# Side-chain swaps in a minibinder for a VOC domain protein

The target is a VOC domain-containing protein from the Terrabacteria group.

Target sequence: MENKFELAHLGINTPDPESALELAKLLSLVFNLNPRHGQKSEFAGEYFECMKSPFLGENGHIAMRTPDLDAAVEELRGKGFAFKMETAAYTEDGKLKNIYLDDEFGGFAIHIMRG

Starting minibinder: HDDDDDDDDSSSSRRRRRRMMMRNFILLQIFLAFVNAGDPKSIELAAIIIEMMGFDPAVLAELKSKLESGDFQGAIDLAVENYRAQMEALRAAQ

This is the structural model for those sequences.
Amino acid sequence: MENKFELAHLGINTPDPESALELAKLLSLVFNLNPRHGQKSEFAGEYFECMKSPFLGENGHIAMRTPDLDAAVEELRGKGFAFKMETAAYTEDGKLKNIYLDDEFGGFAIHIMRG
Amino acid sequence: HDDDDDDDDSSSSRRRRRRMMMRNFILLQIFLAFVNAGDPKSIELAAIIIEMMGFDPAVLAELKSKLESGDFQGAIDLAVENYRAQMEALRAAQ
Repeated sequence: MENKFELAHLGINTPDPESALELAKLLSLVFNLNPRHGQKSEFAGEYFECMKSPFLGENGHIAMRTPDLDAAVEELRGKGFAFKMETAAYTEDGKLKNIYLDDEFGGFAIHIMRG
Repeated sequence: HDDDDDDDDSSSSRRRRRRMMMRNFILLQIFLAFVNAGDPKSIELAAIIIEMMGFDPAVLAELKSKLESGDFQGAIDLAVENYRAQMEALRAAQ
């Protein structure tokens, strides 16, 4: 299609911070990734975000990156996708930075990031 | 001359290949989840995923055709086959 997407990360739900840390450590050890502490998440490498508490998506969430988020949103609306406008986040200069699709697909919440 | 390139290339290449293998594994799982869901919007998302997976243009065209015609098992089989070929190529380069 017109807009290009790239995988940003896969969000994995865990019940608490200890579980998130243990999972991030396991993934990092098994797959030779660099762990990183975040506020809401423990990260294993570039692609795994282990949530410190349950979050959107029965099976987790998928983050995609796209250079022109406004254009990508309009393209997806043209295909019948709706967005959770209450999840819209903006840069300091007012550009849309991140937004979730309204529905879940394959058990995943989906959000798209500018970048 | 600053290039014991064999060692640097080897380490950097292994890390890059591991990242690509992880990326492609995750994309395949997402594709499978969307095709298995089977509703039209999930199938549109599946088509976006396969465009990201770096398949040969002929394979990509065939995958899209199978998704459009509702041959979901055929799309899964073709994607898995080509994914396995990609993983073998990445492992062989290590």

All structures and binding effects here are computed predictions, not laboratory measurements.

## Met52→Gln

Met52, on the binder's second helix, rests against target Phe5, Glu6, Leu7 and Met64. Should I expect glutamine here to boost binding?

Prediction: No, expect a steep decline. Gln52 hydrogen-bonds to the Leu7 backbone but leaves Met64. A polar amide probably suits this greasy patch less well than methionine.

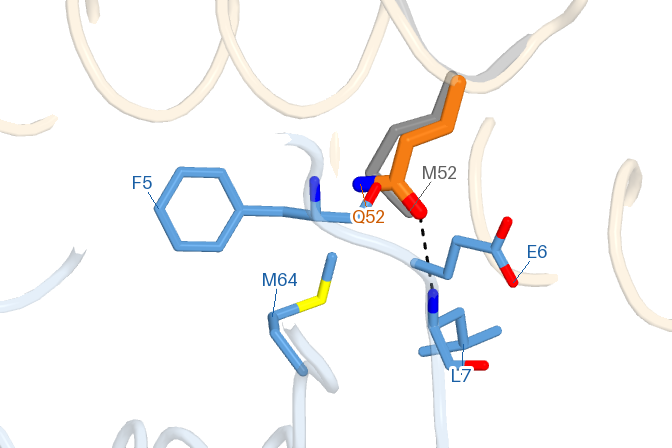
Met52→Gln beside target Phe5, Glu6, Leu7 and Met64, with the old side chain gray, the new one orange and target residues blue. Throughout, dashed lines are the polar contacts of just the one model drawn; the text goes by what most predictions agree on, which may be fewer bonds.

## Arg19→Val and Leu45→Val

Arg19, on the binder's first helix, salt-bridges target Glu46 and touches Tyr47. Binder Leu45, on the second, meets target Phe81 and Phe105. Verdict on two valines?

Prediction: Strongly detrimental. No reliable bound arrangement emerges. Lost charge pairing or shorter hydrophobic reach could each be responsible.

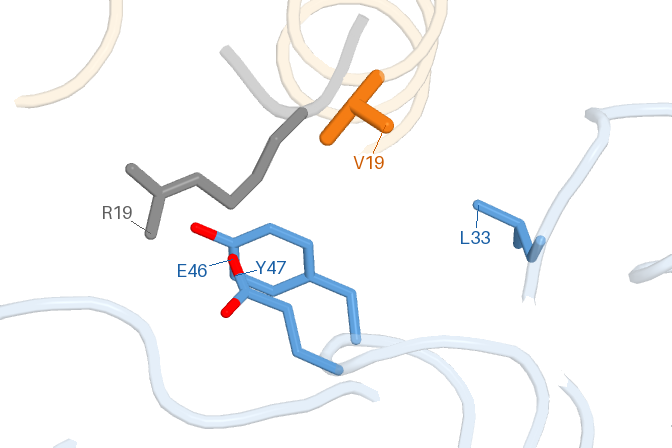
Arg19→Val near target Leu33, Glu46 and Tyr47.

## Glu44→Ile

Glu44, on the binder's second helix, leans on target Phe81. With isoleucine there, is binding more or less avid?

Prediction: More avid, it seems. Ile44 touches the same ring, and hydrocarbon is presumably a better neighbor for it than a carboxylate. This candidate becomes the parent sequence.

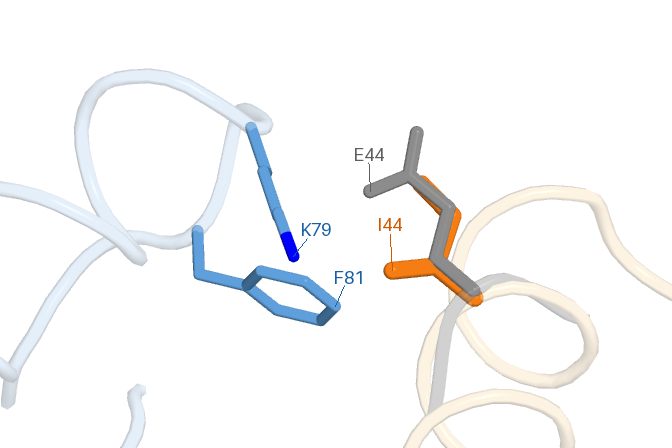
Glu44→Ile beside target Lys79 and Phe81.

## Ala33→Ile

Ala33, on the binder's first helix, touches target Phe108. Will a larger side chain strengthen binding?

Prediction: No, expect little change. Ile33 also reaches target Gly106, but the extra contact brings no evident benefit, so the parent sequence keeps alanine.

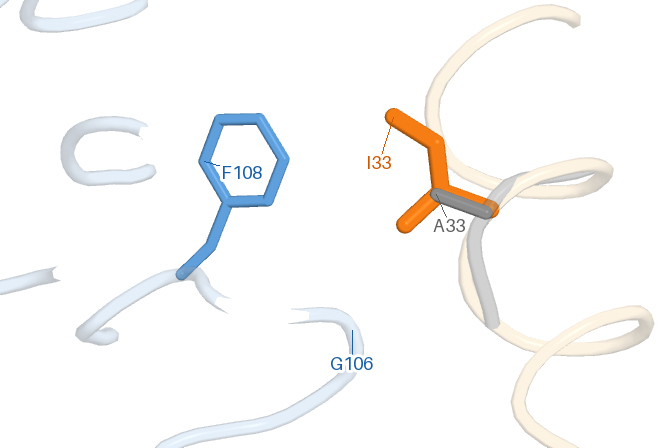
Ala33→Ile beside target Gly106 and Phe108.

## Ile30→Leu and Met52→Gln

Binder Ile30, in the first helix, meets target Ile62, while Met52 covers the patch around target Phe5. Verdict on this pair?

Prediction: Detrimental. Leu30 adds target Phe108, and Gln52 bonds to the Leu7 backbone, this time keeping Met64. Binder Arg23 loses its salt bridge to target Glu6. Glutamine is suspect given its earlier showing, but leucine's share is unknown.

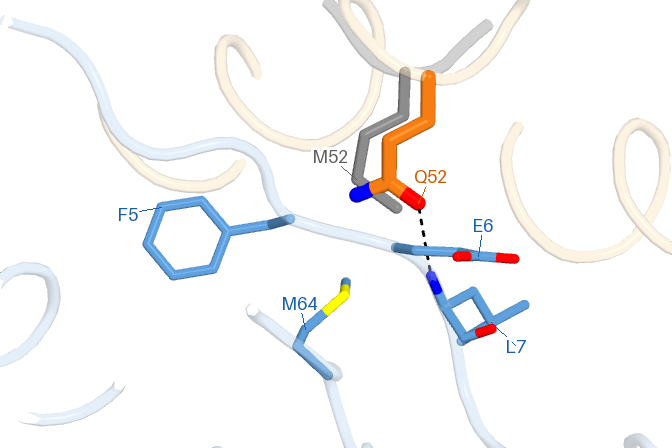
Met52→Gln among target Phe5, Glu6, Leu7 and Met64.

## Met22→Val and Ser42→His

Met22, in the binder's first helix, lies against target Phe31 and Phe48. Ser42, in its second, only grazes target Phe105 and Gly106. After both swaps, is binding more or less avid?

Prediction: Apparently neither. Val22 adds target Leu33 and Tyr47, while His42 meets Phe105 and hydrogen-bonds to the Gly106 backbone. Binder Phe34, however, leaves target Ile62 and Ile110, so gains and losses may cancel. Neither swap is kept.

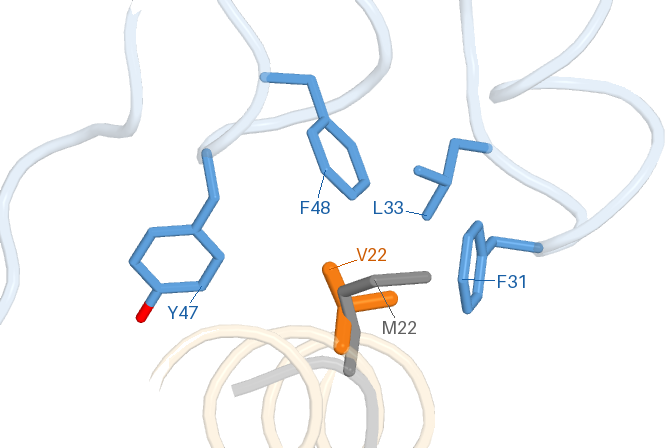
Met22→Val among target Phe31, Leu33, Tyr47 and Phe48.

## Ile30→Phe and Asp39→Val

Binder Ile30 sits against target Ile62, and Asp39, in a binder loop, brushes target Phe105. Should I expect these swaps to help binding?

Prediction: No, expect a sharp drop. The candidate finds no convincing docked position. A ring may crowd position 30, though the loop change could also be responsible.

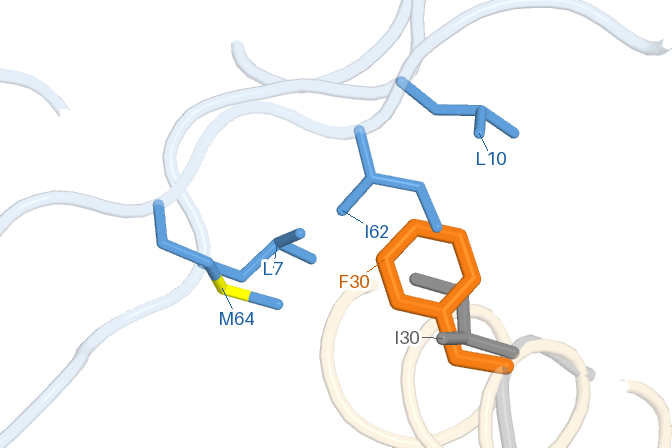
Ile30→Phe, overlaid on the earlier design's pose, near target Leu7, Leu10, Ile62 and Met64.

## Met87→Gln

Met87, on the binder's fourth helix, has no consistent contact with the target. Verdict on glutamine?

Prediction: Neutral. Gln87 is equally uninvolved, which probably explains the indifference. The parent sequence stays.

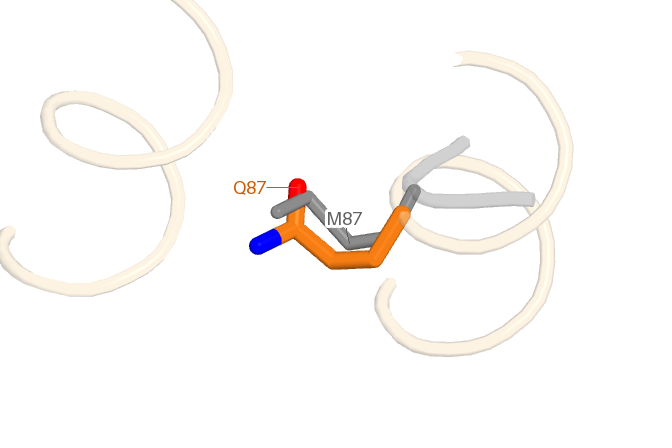
Met87→Gln, with no target residue close enough to draw.

## Ser42→His

Binder Ser42, at the fringe of target Phe105 and Gly106, now changes alone. Does histidine make binding more or less avid?

Prediction: Less avid, it seems. His42 again gains Phe105 and the Gly106 backbone bond, and binder Phe34 again abandons target Ile62 and Ile110. The hydrogen bond probably cannot repay that lost packing. By inference, Val22 offset the cost earlier.

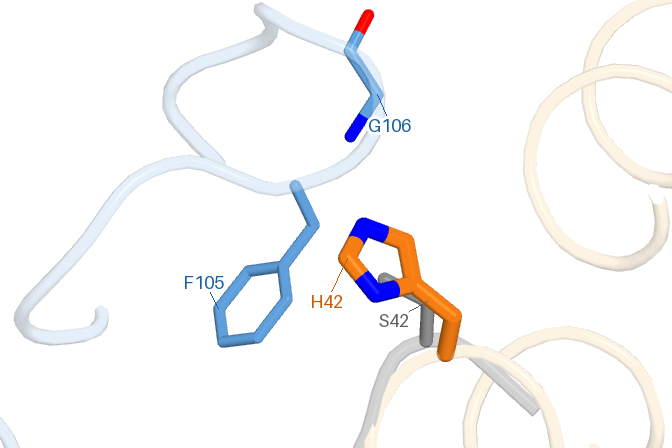
Ser42→His beside target Phe105 and Gly106.

## Leu45→Ile

In the parent sequence, Leu45 nestles among target Phe81, Phe105 and Ile110. Should I expect its isomer to boost binding?

Prediction: No, expect a decline. Ile45 keeps both rings but misses Ile110, and binder Ile26 loses target Leu10. Branching nearer the backbone seems to fit this pocket less well.

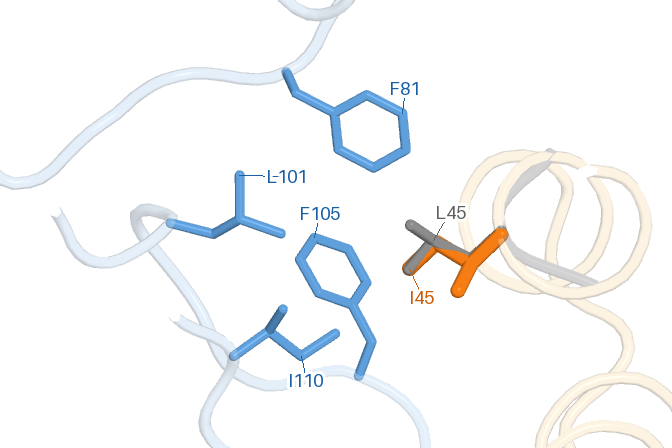
Leu45→Ile among target Phe81, Leu101, Phe105 and Ile110.

## Arg19→Thr and Ile26→Tyr

Binder Arg19 pairs with target Glu46. Ile26, further along the same helix, contacts target Leu7, Leu10, Tyr47 and Phe48. Verdict on changing both?

Prediction: Strongly detrimental. Thr19 retains only Tyr47, giving up the salt bridge, and Tyr26 loses Leu7. Either the missing charge or a bulky phenol in a hydrophobic site could explain it.

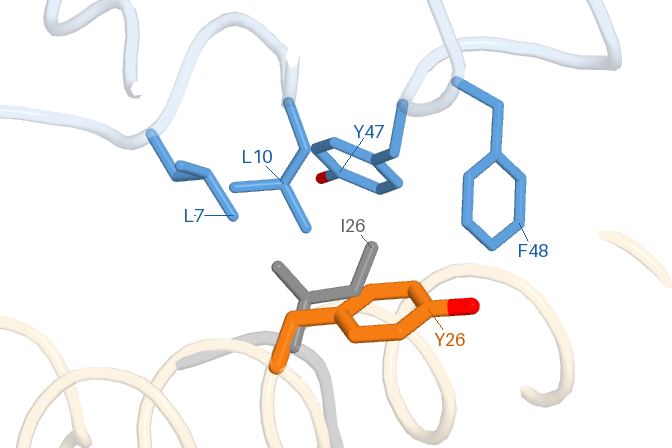
Ile26→Tyr among target Leu7, Leu10, Tyr47 and Phe48.

## Ala33→Asn and Leu45→Phe

Binder Ala33 touches target Phe108, and Leu45 occupies the pocket lined by target Phe81, Phe105 and Ile110. After these swaps, is binding more or less avid?

Prediction: Less avid, apparently. Asn33 bonds to the target's Gly106 backbone and Phe45 adds target Leu101, although binder Ile26 slips off target Leu10. The richer local contacts don't explain the decline, and neither swap can be singled out.

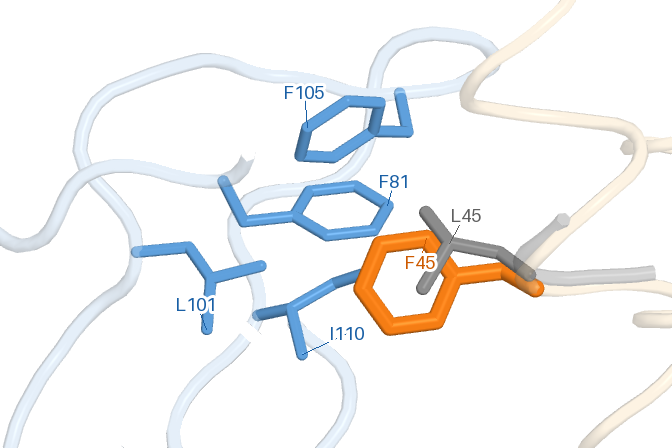
Leu45→Phe among target Phe81, Leu101, Phe105 and Ile110.

## Leu45→Ala

Binder Leu45 spans target Phe81, Phe105 and Ile110. Will trimming it to alanine improve binding?

Prediction: No, expect a large decline. Ala45 reaches only Phe105, probably leaving the pocket underfilled. Binder Lys41 also trades its hydrogen bond to target Gly80 for a salt bridge with target Asp103.

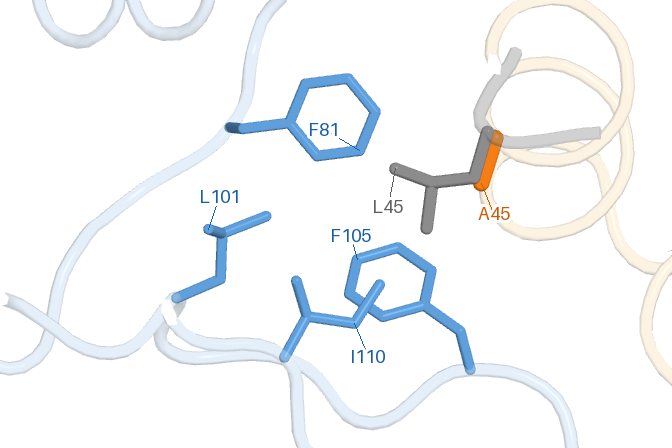
Leu45→Ala among target Phe81, Leu101, Phe105 and Ile110.

## Lys41→Met

Lys41, on the binder's second helix, lies along target Phe81 and Phe105 and hydrogen-bonds to the Gly80 backbone. Verdict on methionine?

Prediction: Detrimental. Met41 still touches all of these, but the hydrogen bond is gone. Lysine's polar tip likely matters alongside its greasy stem.

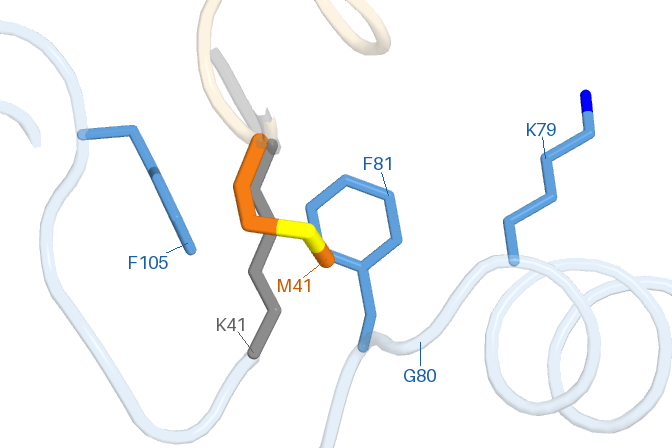
Lys41→Met near target Lys79, Gly80, Phe81 and Phe105.

## Met22→Arg and Leu45→Phe

Binder Met22 contacts target Phe31 and Phe48, while Leu45 sits in the pocket by target Phe81. With both replaced, is binding more or less avid?

Prediction: Much less avid, it seems. The model yields no dependable complex. Charge on an aromatic patch and crowding at position 45 are both plausible causes.

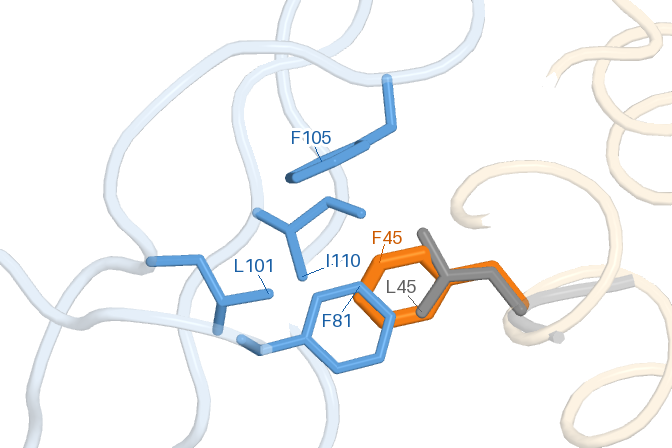
Leu45→Phe near target Phe81, Leu101, Phe105 and Ile110.

## Met20→Ile and Met22→Val

On the binder's first helix, Met20 makes no lasting target contact, whereas Met22 meets target Phe31 and Phe48. Should I expect this pair to boost binding?

Prediction: Yes, a boost is likely. Ile20 stays off the interface and Val22 keeps both rings. Binder Phe25 gains target Phe31 and binder Arg18 gains target Asn32, while binder Arg23 trades its salt bridge with target Glu6 for contact with Leu7. Compact valine may let the helix settle closer, though Ile20 could contribute indirectly. Both swaps enter the parent sequence.

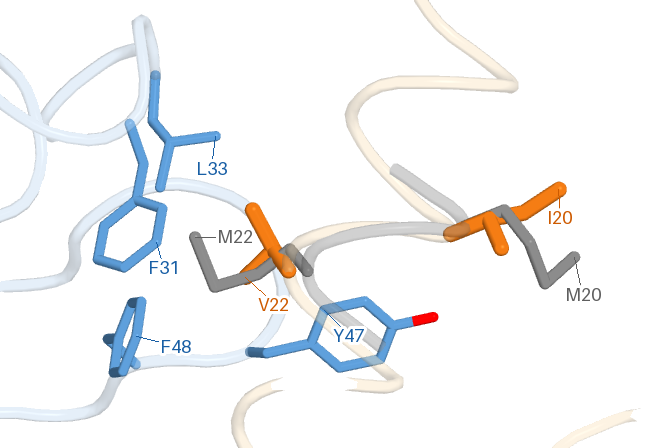
Met22→Val and Met20→Ile, with target Phe31, Leu33, Tyr47 and Phe48.

## Arg18→Ile

Arg18, on the binder's first helix, now touches target Asn32 and Leu33 and hydrogen-bonds to the Asn32 backbone. Verdict on isoleucine?

Prediction: Neutral. Ile18 merely skims target Phe31, Asn32 and Leu33, suggesting that arginine's contacts here add little. The parent sequence is unchanged.

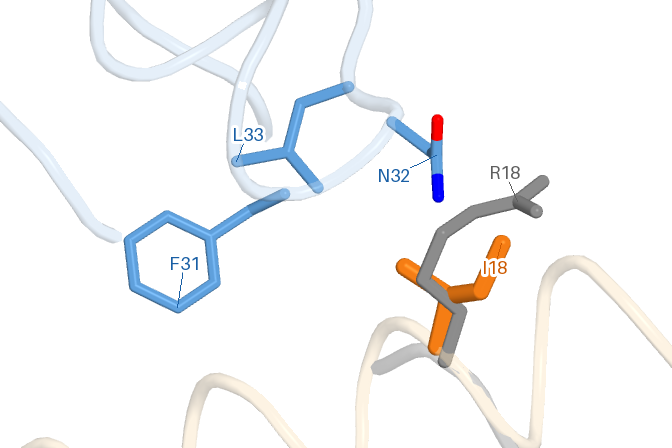
Arg18→Ile near target Phe31, Asn32 and Leu33.

## Lys41→Ile

Binder Lys41 still bonds to the target's Gly80 backbone while resting on Phe81 and Phe105. Does isoleucine make binding more or less avid?

Prediction: Far less avid, it seems. Ile41 keeps the rings but loses Gly80 entirely. Like methionine, it cannot supply the hydrogen bond, and its shorter, branched shape may deepen the penalty.

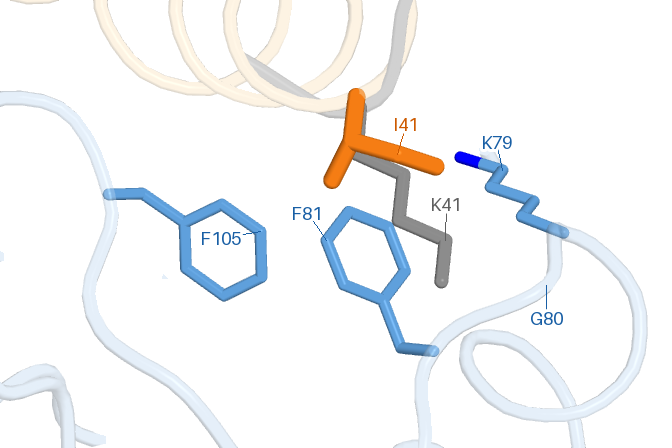
Lys41→Ile near target Lys79, Gly80, Phe81 and Phe105.

## What this target wants

The best design carries Met20→Ile, Met22→Val and Glu44→Ile, and is predicted to bind better than the starting sequence.

Final minibinder: HDDDDDDDDSSSSRRRRRRIMVRNFILLQIFLAFVNAGDPKSIILAAIIIEMMGFDPAVLAELKSKLESGDFQGAIDLAVENYRAQMEALRAAQ

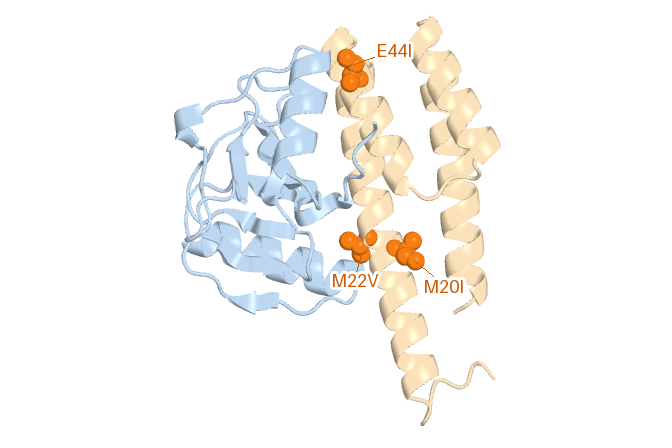
The final complex, with the target pale blue, the binder pale orange and side chains that differ from the start as orange spheres.

The predictions favor two binder helices presenting well-fitted hydrophobic side chains. On the first, Val22 and Phe25 cover target Phe31, Ile26 sits among target Leu7, Leu10, Tyr47 and Phe48, and Ile30 and Phe34 meet target Ile62. Arg19 looks worth keeping beside target Glu46, though it was only ever replaced alongside another swap.

On the second helix, the predictions favor lysine at 41 for the target's Gly80 backbone, hydrophobic isoleucine at 44 against target Phe81, leucine specifically at 45, and methionine over glutamine at 52. Binder positions 18, 33 and 87 each tolerate a swap without benefit.

The modelled results argue against shrinking or reshaping Leu45, removing Lys41's polar tip, or adding a histidine at 42 that draws Phe34 from its packing. With less certainty, since these came in pairs, they also disfavor charge at 22 and aromatic rings at 26, 30 or 45.